The starting design was a nanobody modelled against a protein containing a C-terminal domain of the large ribosomal subunit protein bL12.

Target sequence: MEAQYFELICDEPPYSVVLTAMGARRVDVWQALRRLTGLSLWRSKELTRHLPVTIFDDVARETADAAVAVLQAAGAGAERREGPPRLLGAQREPTA

Starting nanobody: QVQLQESGGGLVQAGGSLRLSCAASGSIDDNYIEGWYRQAPGKQRELVAVIHDGIIYEADSVKGRFTISRDNAKNTVYLQMDSLRPEDTAVYYCNALNFTPDDKSYWGQGTQVTVSS

Modelled complex:
């Protein structure tokens, strides 16, 4: 219990990926979102109607950085956001 | 299940070149983001380059010097590293990420790159 609980507390905080802007290449961004999320193209378009929007939640830093990199390469504005340190059983809320 | 094997690291003089290879065993489809990260002593592991379904990102610190590529027939991702600098010294890790509901992530064991001045 103590060792496992300690590992959870000492881990990096959870991260999220936030899409902040579409840029000029909207179709490229929707396709990137579809491939990253597994959503249909229609739902990927819906996801982008109101920005900023959280694309991924509760992910590792490296995972968040990779997703941001793909979205930025597609022409979007995107960023990694840091959450509070994880606690045993804690659940992350989406951020806007 | 994916297993990753890295090779190509070593000691090189500043200005030199190295090519890192990451051979994947198992199924890689177009949902994976494949890439290279590096970790210098005392620093967090940082993204160097990714490739995803033809989309390429190379970090600003290495852009123009490092090139990521993929050979689909060999199921292998490469990092060509040119014009190496001492600040590129780090352990380099290859990685394959899948953002499906299970958030699967696979890492190689790392290969040391040391650039002498």
């Amino acid at each position: 219990m103590e060792a496992q609980y300690f590992e959870l507390i000492c881990d990096e905080p959870p991260y999220s990926v936030v899409l902040t802007a579409m840029g000029a290449r909207r179709v490229d961004v929707w396709q990137a979102l579809r491939r990253l999320t597994g959503l249909s193209l229609w739902r990927s378009k819906e996801l982008t109607r109101h920005l900023p929007v959280t694309i991924f939640d509760d992910v590792a830093r490296e995972t968040a950085d990779a997703a941001v990199a793909v979205l930025q390469a597609a022409g979007a504005g995107a960023e990694r956001r840091e959450g509070p340190p994880r606690l045993l059983g804690a659940q992350r809320e989406p951020t806007a | 299940q994916v297993q990753l094997q890295e090779s190509g690291g070593g000691l090189v003089q500043a200005g030199g070149s190295l090519r890192l290879s990451c051979a994947a065993s198992g199924s890689i489809d177009d949902n994976y983001i494949e890439g290279w990260y590096r970790q210098a002593p005392g620093k967090q592991r940082e993204l160097v380059a990714v490739i995803h379904d033809g989309i390429i990102y190379e970090a600003d610190s290495v852009k123009g010097r490092f090139t990521i590529s993929r050979d689909n027939a060999k199921n292998t991702v490469y990092l060509q590293m040119d014009s190496l600098r001492p600040e590129d010294t780090a352990v380099y890790y290859c990685n394959a990420l899948n953002f499906t509901p299970d958030d699967k992530s696979y890492w190689g064991q790392g290969t040391q790159v040391t650039v002498s001045s």

Residues are numbered sequentially along each chain, not by an antibody scheme. All structures and effects described here came from computation rather than experiment.

The nanobody lay along a target helix, gripping one end with its framework. Its Tyr37, Arg45 and Trp107 gathered around target Glu62, while Gln44 and Leu47 rested on target Arg61 and Asp65. The loops covered a largely nonpolar patch including target Leu36, Phe56 and Val70, and binder Asp53 formed a salt bridge with target Arg35. This design was the first reference, the running best on which each mutant was built and against which it was judged.

## Mutant 1: V50L+L97Y

Binder Val50 in CDR2 grazed target Ala66, Ala69 and Val70, and Leu97 in CDR3 grazed Thr63 and Ala66. With V50L+L97Y installed, the nanobody was predicted to be an inferior binder. Leu50 packed on target Ala66 and Tyr97 on Thr63, but binder Ile33 lost target Leu36. The added bulk may have disturbed the neighboring fit.

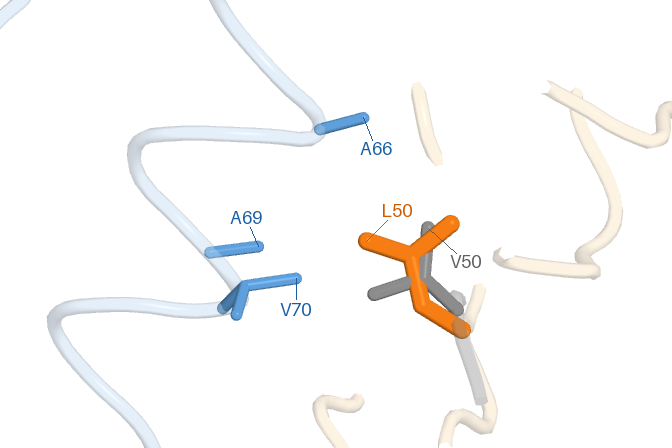
V50L beside target Ala66, Ala69 and Val70, with the old side chain gray, the new one orange and target residues blue. Throughout, dashed lines are the polar contacts of just the one model drawn; the text follows the consensus of the predictions, so the two can differ.

## Mutant 2: Y32W+F99L

Binder Tyr32 in CDR1 had no steady target contact, while Phe99 in CDR3 lay against target Leu36, Phe56, Thr63 and Ala67. Y32W+F99L appeared to raise predicted affinity, and this became the reference. Trp32 made no lasting contact either, Leu99 kept target Phe56 and Thr63, and binder Leu97 settled onto Thr63. The contacts do not clearly explain the gain or say which mutation supplied it.

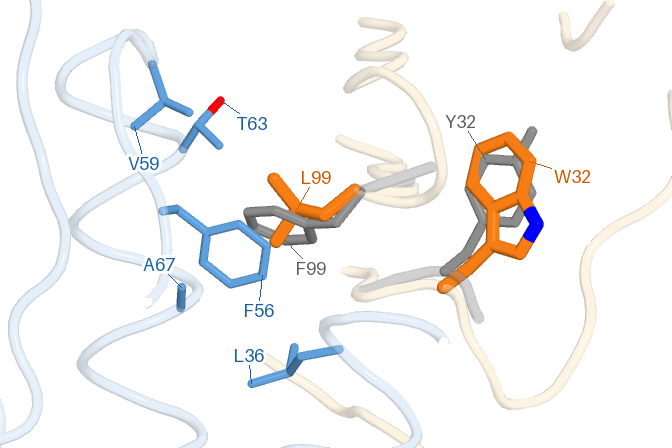
F99L and Y32W with target Leu36, Phe56, Thr63 and Ala67.

## Mutant 3: D53Y+L99E

Binder Asp53 in CDR2 paired with target Arg35, and Leu99 rested on target Phe56 and Thr63. Taking on D53Y+L99E brought a large loss of predicted binding, with no reliable placement for the nanobody. Removing a salt bridge and pushing a charge into a greasy patch could each be responsible.

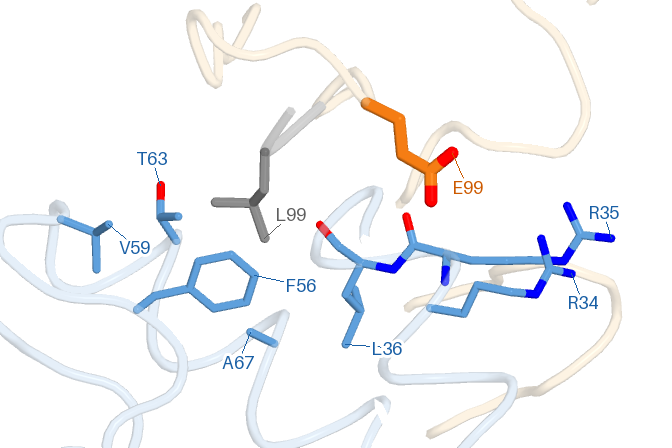
L99E overlaid on the reference pose near target Leu36, Phe56 and Thr63.

## Mutant 4: Y57R

Binder Tyr57 in CDR2 covered target Ala69. The model suggested that Y57R severely hindered recognition, leaving the complex without a dependable structure. A long, charged side chain was probably a poor partner for alanine's small nonpolar surface.

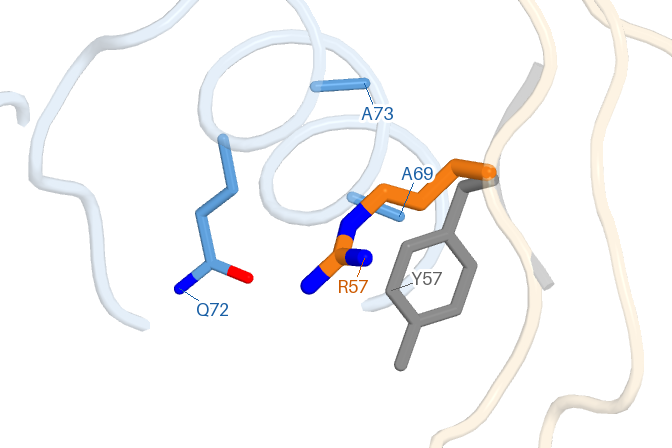
Y57R overlaid on the reference pose near target Ala69, Gln72 and Ala73.

## Mutant 5: Y57I+L97P

Binder Tyr57 sat on target Ala69, and Leu97 on target Thr63. With Y57I+L97P in place, the nanobody was expected to be a far poorer binder, and its position became uncertain. Proline may have distorted the base of CDR3, though the branched isoleucine could also have fitted badly.

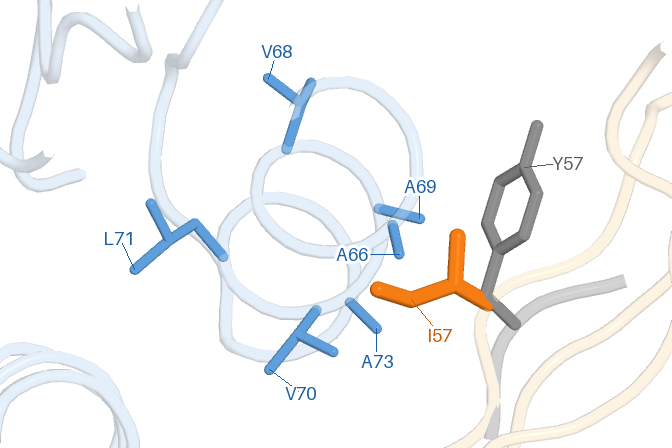
Y57I overlaid on the reference pose near target Ala66, Ala69, Val70 and Ala73.

## Mutant 6: N31D

Binder Asn31 in CDR1 only brushed target Arg35. N31D seemed to leave predicted affinity lower. Asp31 remained at the fringe of the arginine and formed no salt bridge. The contacts leave the loss unexplained, but an opposite charge nearby was evidently not enough to help.

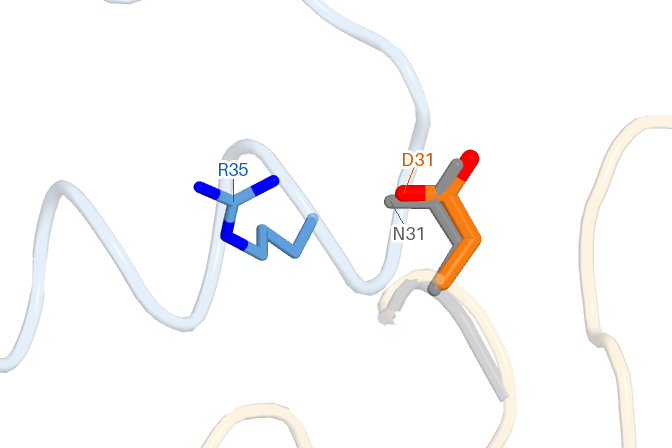
N31D beside target Arg35.

## Mutant 7: V50T

Binder Val50 now rested on target Ala66. Adopting V50T caused a steep loss of modelled binding, and no convincing pose emerged. Threonine has nearly valine's shape, so the likely problem was its hydroxyl, placed against a nonpolar helix face with little to hydrogen-bond to.

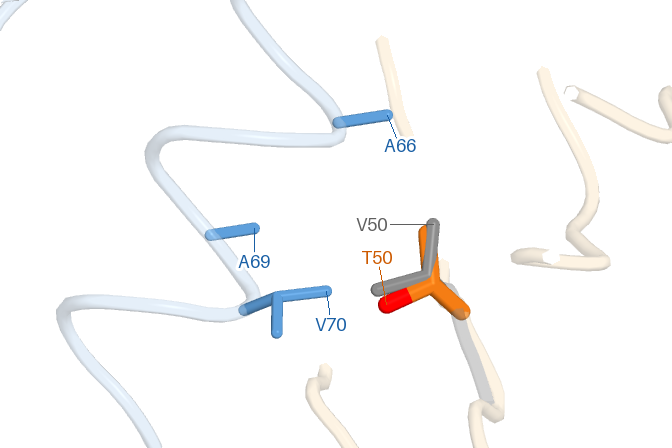
V50T overlaid on the reference pose near target Ala66, Ala69 and Val70.

## Mutant 8: H52F

Binder His52 in CDR2 touched target Leu36 and Val70. The model indicated that H52F enhanced recognition, making this the new reference. Phe52 kept that packing and also reached target Arg35, which gained hydrogen bonds to binder Asn31 and the Asp30 backbone, plus a salt bridge to Asp30. Binder Ile33 lost target Ala66. A nonpolar ring probably suited the patch better and may have helped position the arginine.

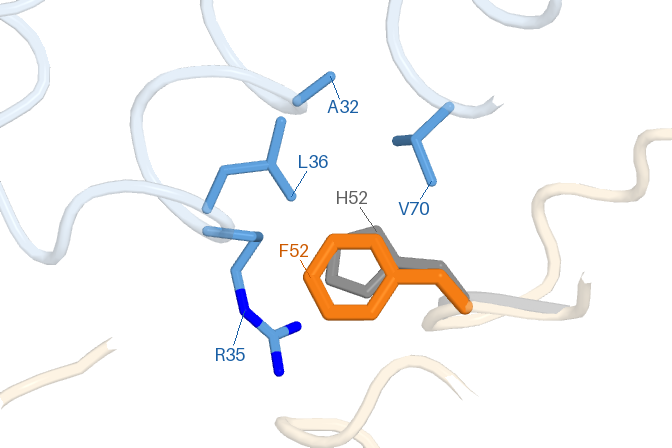
H52F among target Ala32, Arg35, Leu36 and Val70.

## Mutant 9: D30Q+I33Y

In CDR1, binder Asp30 held target Arg35, and Ile33 nestled against target Leu36 and Val70. Carrying D30Q+I33Y, the nanobody was predicted to be a much weaker binder, with no trustworthy pose. Tyrosine may have been too large for isoleucine's space, although glutamine also gave up the charge pairing.

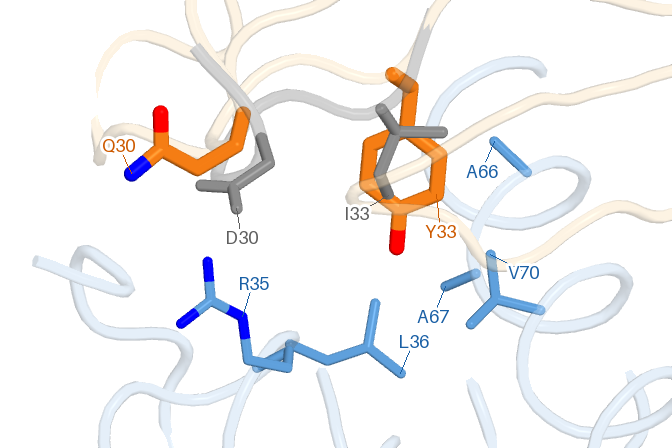
I33Y and D30Q with target Arg35, Leu36, Ala66 and Val70.

## Mutant 10: I33L+F52E

Binder Ile33 and Phe52 shared target Leu36 and Val70, with Phe52 also on Arg35. I33L+F52E appeared to leave computed affinity far lower, and the nanobody could not be placed reliably. Burying glutamate on that nonpolar surface is the likelier cause, but leucine's different branching may have contributed.

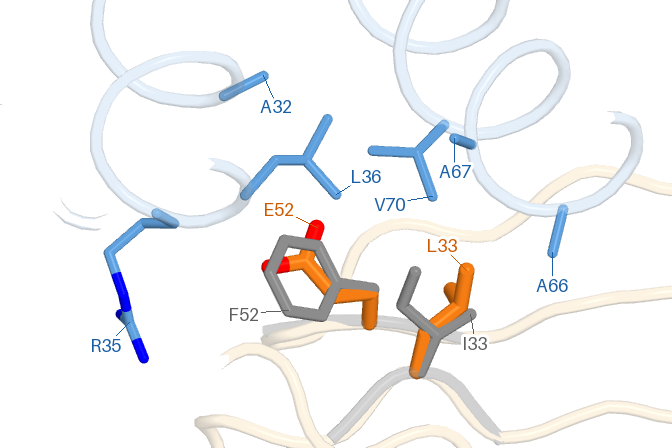
F52E and I33L overlaid on the reference pose near target Arg35, Leu36 and Val70.

## Mutant 11: I55V+L97Y

Binder Ile55 in CDR2 lay on target Val70 and Ala73, and Leu97 on Thr63. Introducing I55V+L97Y resulted in a predicted loss of binding. Val55 kept only target Val70, and Tyr97 stayed on Thr63. Binder Ile33 lost target Leu36 and Val70, while Leu99 shifted from Phe56 to Leu36. Both mutants containing Tyr97 loosened Ile33, suggesting crowding, although L97Y was never tested alone.

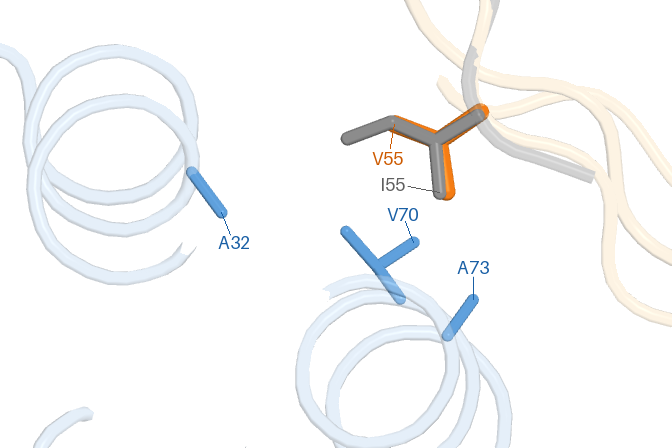
I55V with target Ala32, Val70 and Ala73.

## Mutant 12: T100L+D103G

In CDR3, binder Thr100 touched target Thr37, and Asp103 skimmed target Val59 and Arg92. According to the model, T100L+D103G left recognition about the same, so the reference stayed. Leu100 extended over target Thr37 and Gly38, while Gly103 had no steady contact. The aspartate's glancing contacts may have been worth little.

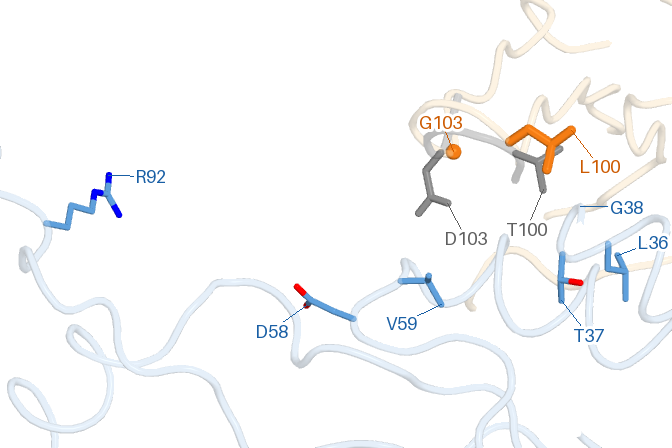
T100L and D103G with target Thr37, Gly38, Val59 and Arg92.

## Mutant 13: I56A+L99T

Binder Ile56 in CDR2 just reached target Ala73, and Leu99 rested on target Phe56. With I56A+L99T, the nanobody was expected to bind less well. Ala56 remained marginal, while Thr99 kept target Phe56 and hydrogen-bonded to the Leu36 backbone. Binder Ile33 gained target Ala66, but Ile55 lost Val70. The new hydrogen bond may not have repaid the lost nonpolar bulk.

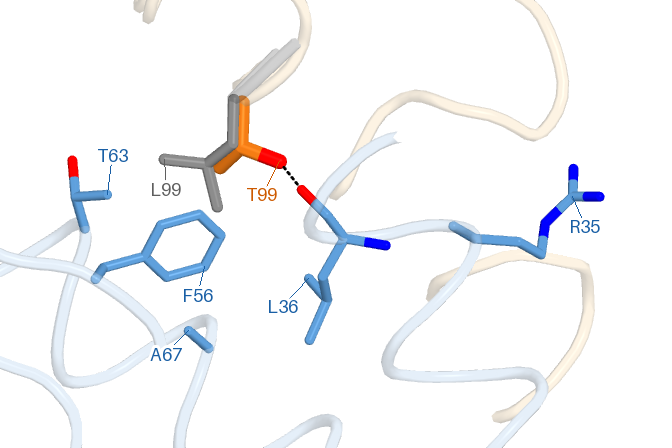
L99T with target Leu36, Phe56, Thr63 and Ala67.

## Mutant 14: D30E

Binder Asp30 engaged target Arg35 through both its backbone and its charge. D30E seemed to leave predicted affinity where it was, and was not kept. Glu30 preserved both interactions and added some packing on the arginine, suggesting room for either length of acid.

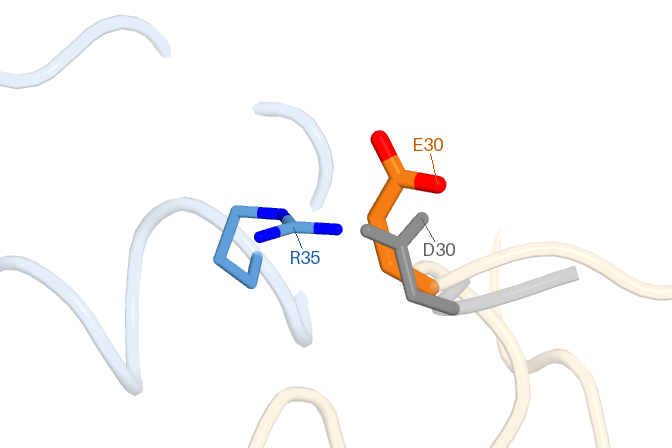
D30E beside target Arg35.

## Mutant 15: D30R+N31D

Binder Asp30 and Asn31 both made polar contacts with target Arg35. Taking on D30R+N31D produced essentially no change in modelled binding, and the reference stood. Arg30 lay against target Arg35 despite their like charges, while Asp31 took over the salt bridge. Binder Asp53 lost its packing on Arg35, and Ile33 gained target Ala66. The relocated acid may have compensated for the reversed charge.

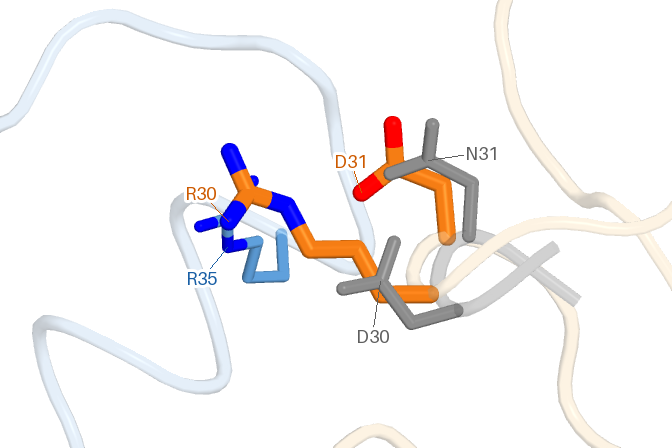
D30R and N31D around target Arg35.

## Mutant 16: L99F

Binder Leu99 leaned on target Phe56, and L99F restored the starting residue. The model suggested no real effect on recognition, so leucine stayed. Phe99 spread across target Leu36, Phe56, Thr63 and Ala67, and binder Ile33 gained Ala66. Either hydrophobic residue apparently served, which cautions against crediting F99L alone for the gain in mutant 2.

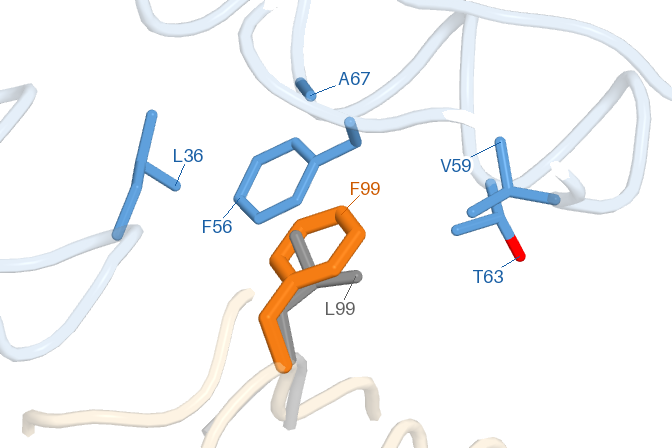
L99F with target Leu36, Phe56, Thr63 and Ala67.

## Mutant 17: I33V+Y57S

Binder Ile33 contacted target Leu36 and Val70, and Tyr57 covered Ala69. With I33V+Y57S installed, the nanobody was predicted to be an equivalent binder, and neither mutation was retained. Val33 only grazed target Leu36, Ala66 and Val70, Ser57 still met Ala69, and binder Thr100 gained target Gly38. Position 57 apparently did not need a ring, so the trouble with arginine was probably its charge or length.

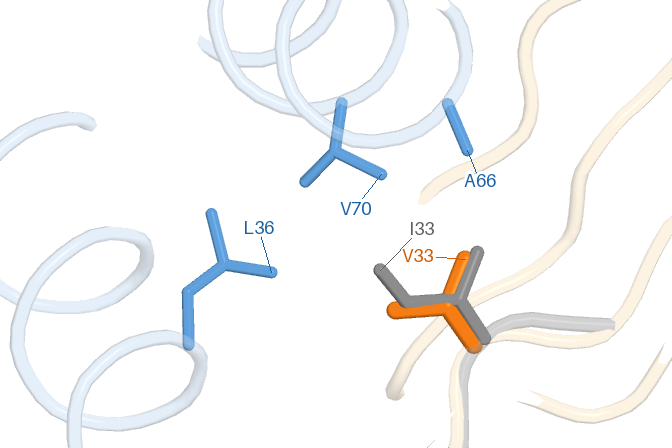
I33V with target Leu36, Ala66 and Val70.

## Mutant 18: F52L+L97I

Binder Phe52 bridged target Arg35, Leu36 and Val70, and Leu97 sat on Thr63. F52L+L97I appeared to leave computed affinity unchanged, so the reference held. Both replacements kept those partners. Binder Asp30 traded its backbone hydrogen bond to target Arg35 for packing, while Ile33 gained target Ala66 and Ile55 gained Ala32. Nonpolar character seemed to matter more at position 52 than aromaticity.

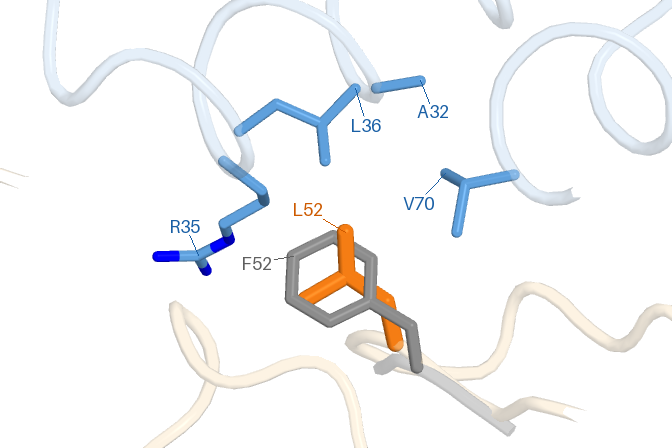
F52L among target Ala32, Arg35, Leu36 and Val70.

## Mutant 19: T100A+D103I

Binder Thr100 rested on target Thr37, and Asp103 lightly touched Val59 and Arg92. Adopting T100A+D103I improved predicted binding, and this became the reference. Ala100 kept target Thr37, and Ile103 packed onto Val59. Binder Ile33 gained target Ala66, while Ile55 lost Val70. Giving the valine a hydrophobic partner is a plausible explanation, though the mutations were not tested separately.

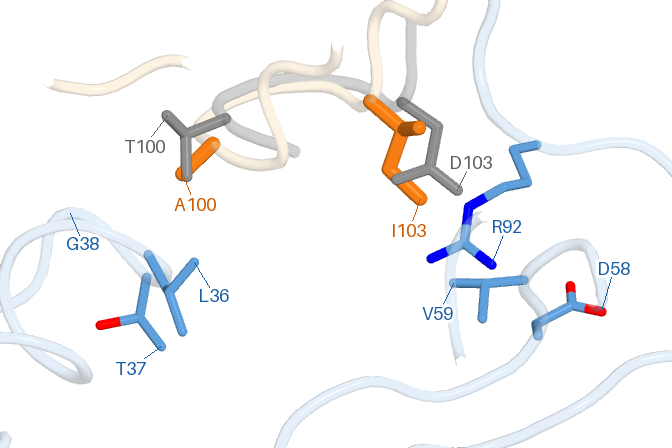
T100A and D103I with target Thr37, Gly38, Val59 and Arg92.

## What this target wants

The best design was mutant 19, carrying Y32W+H52F+F99L+T100A+D103I. It had a confidently modelled interface and was predicted to bind far better than the starting nanobody.

Final nanobody: QVQLQESGGGLVQAGGSLRLSCAASGSIDDNWIEGWYRQAPGKQRELVAVIFDGIIYEADSVKGRFTISRDNAKNTVYLQMDSLRPEDTAVYYCNALNLAPDIKSYWGQGTQVTVSS

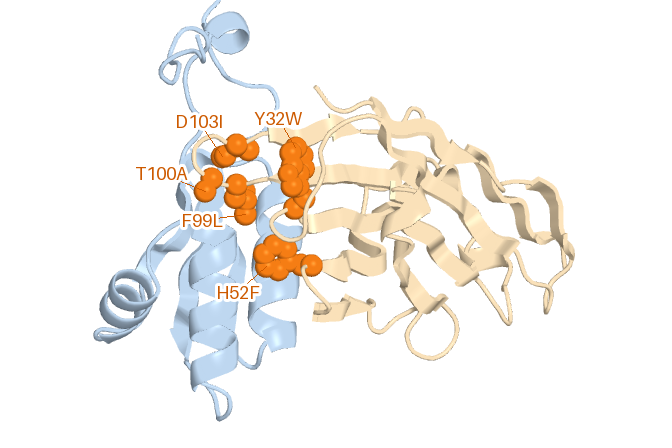
The final complex, with the target pale blue, the binder pale orange and side chains that differ from the start as orange spheres.

The predictions favored a nonpolar center: binder Ile33, Val50 and Phe52 over target Leu36, Ala66 and Val70, flanked by Ile55 on Ala73 and Tyr57 on Ala69. Leucine at 52, and valine at 33 together with serine at 57, were tolerated. In CDR3 they favored leucine or isoleucine at 97 against target Thr63, leucine or phenylalanine at 99 against Phe56, and Ala100 with Ile103 against Thr37 and Val59.

Polar contacts sat at the edges. Target Arg35 was held by binder Asp53, Asn31 and an acid at 30, which could move to 31 when Arg30 accompanied it. The framework grip on target Arg61, Glu62 and Asp65 persisted but was never varied.

The clearest predicted things to avoid were threonine at 50, arginine at 57 and N31D on its own. Evidence from paired mutations also argued against glutamate at 52 or 99, threonine at 99, tyrosine at 33, and tyrosine or proline at 97.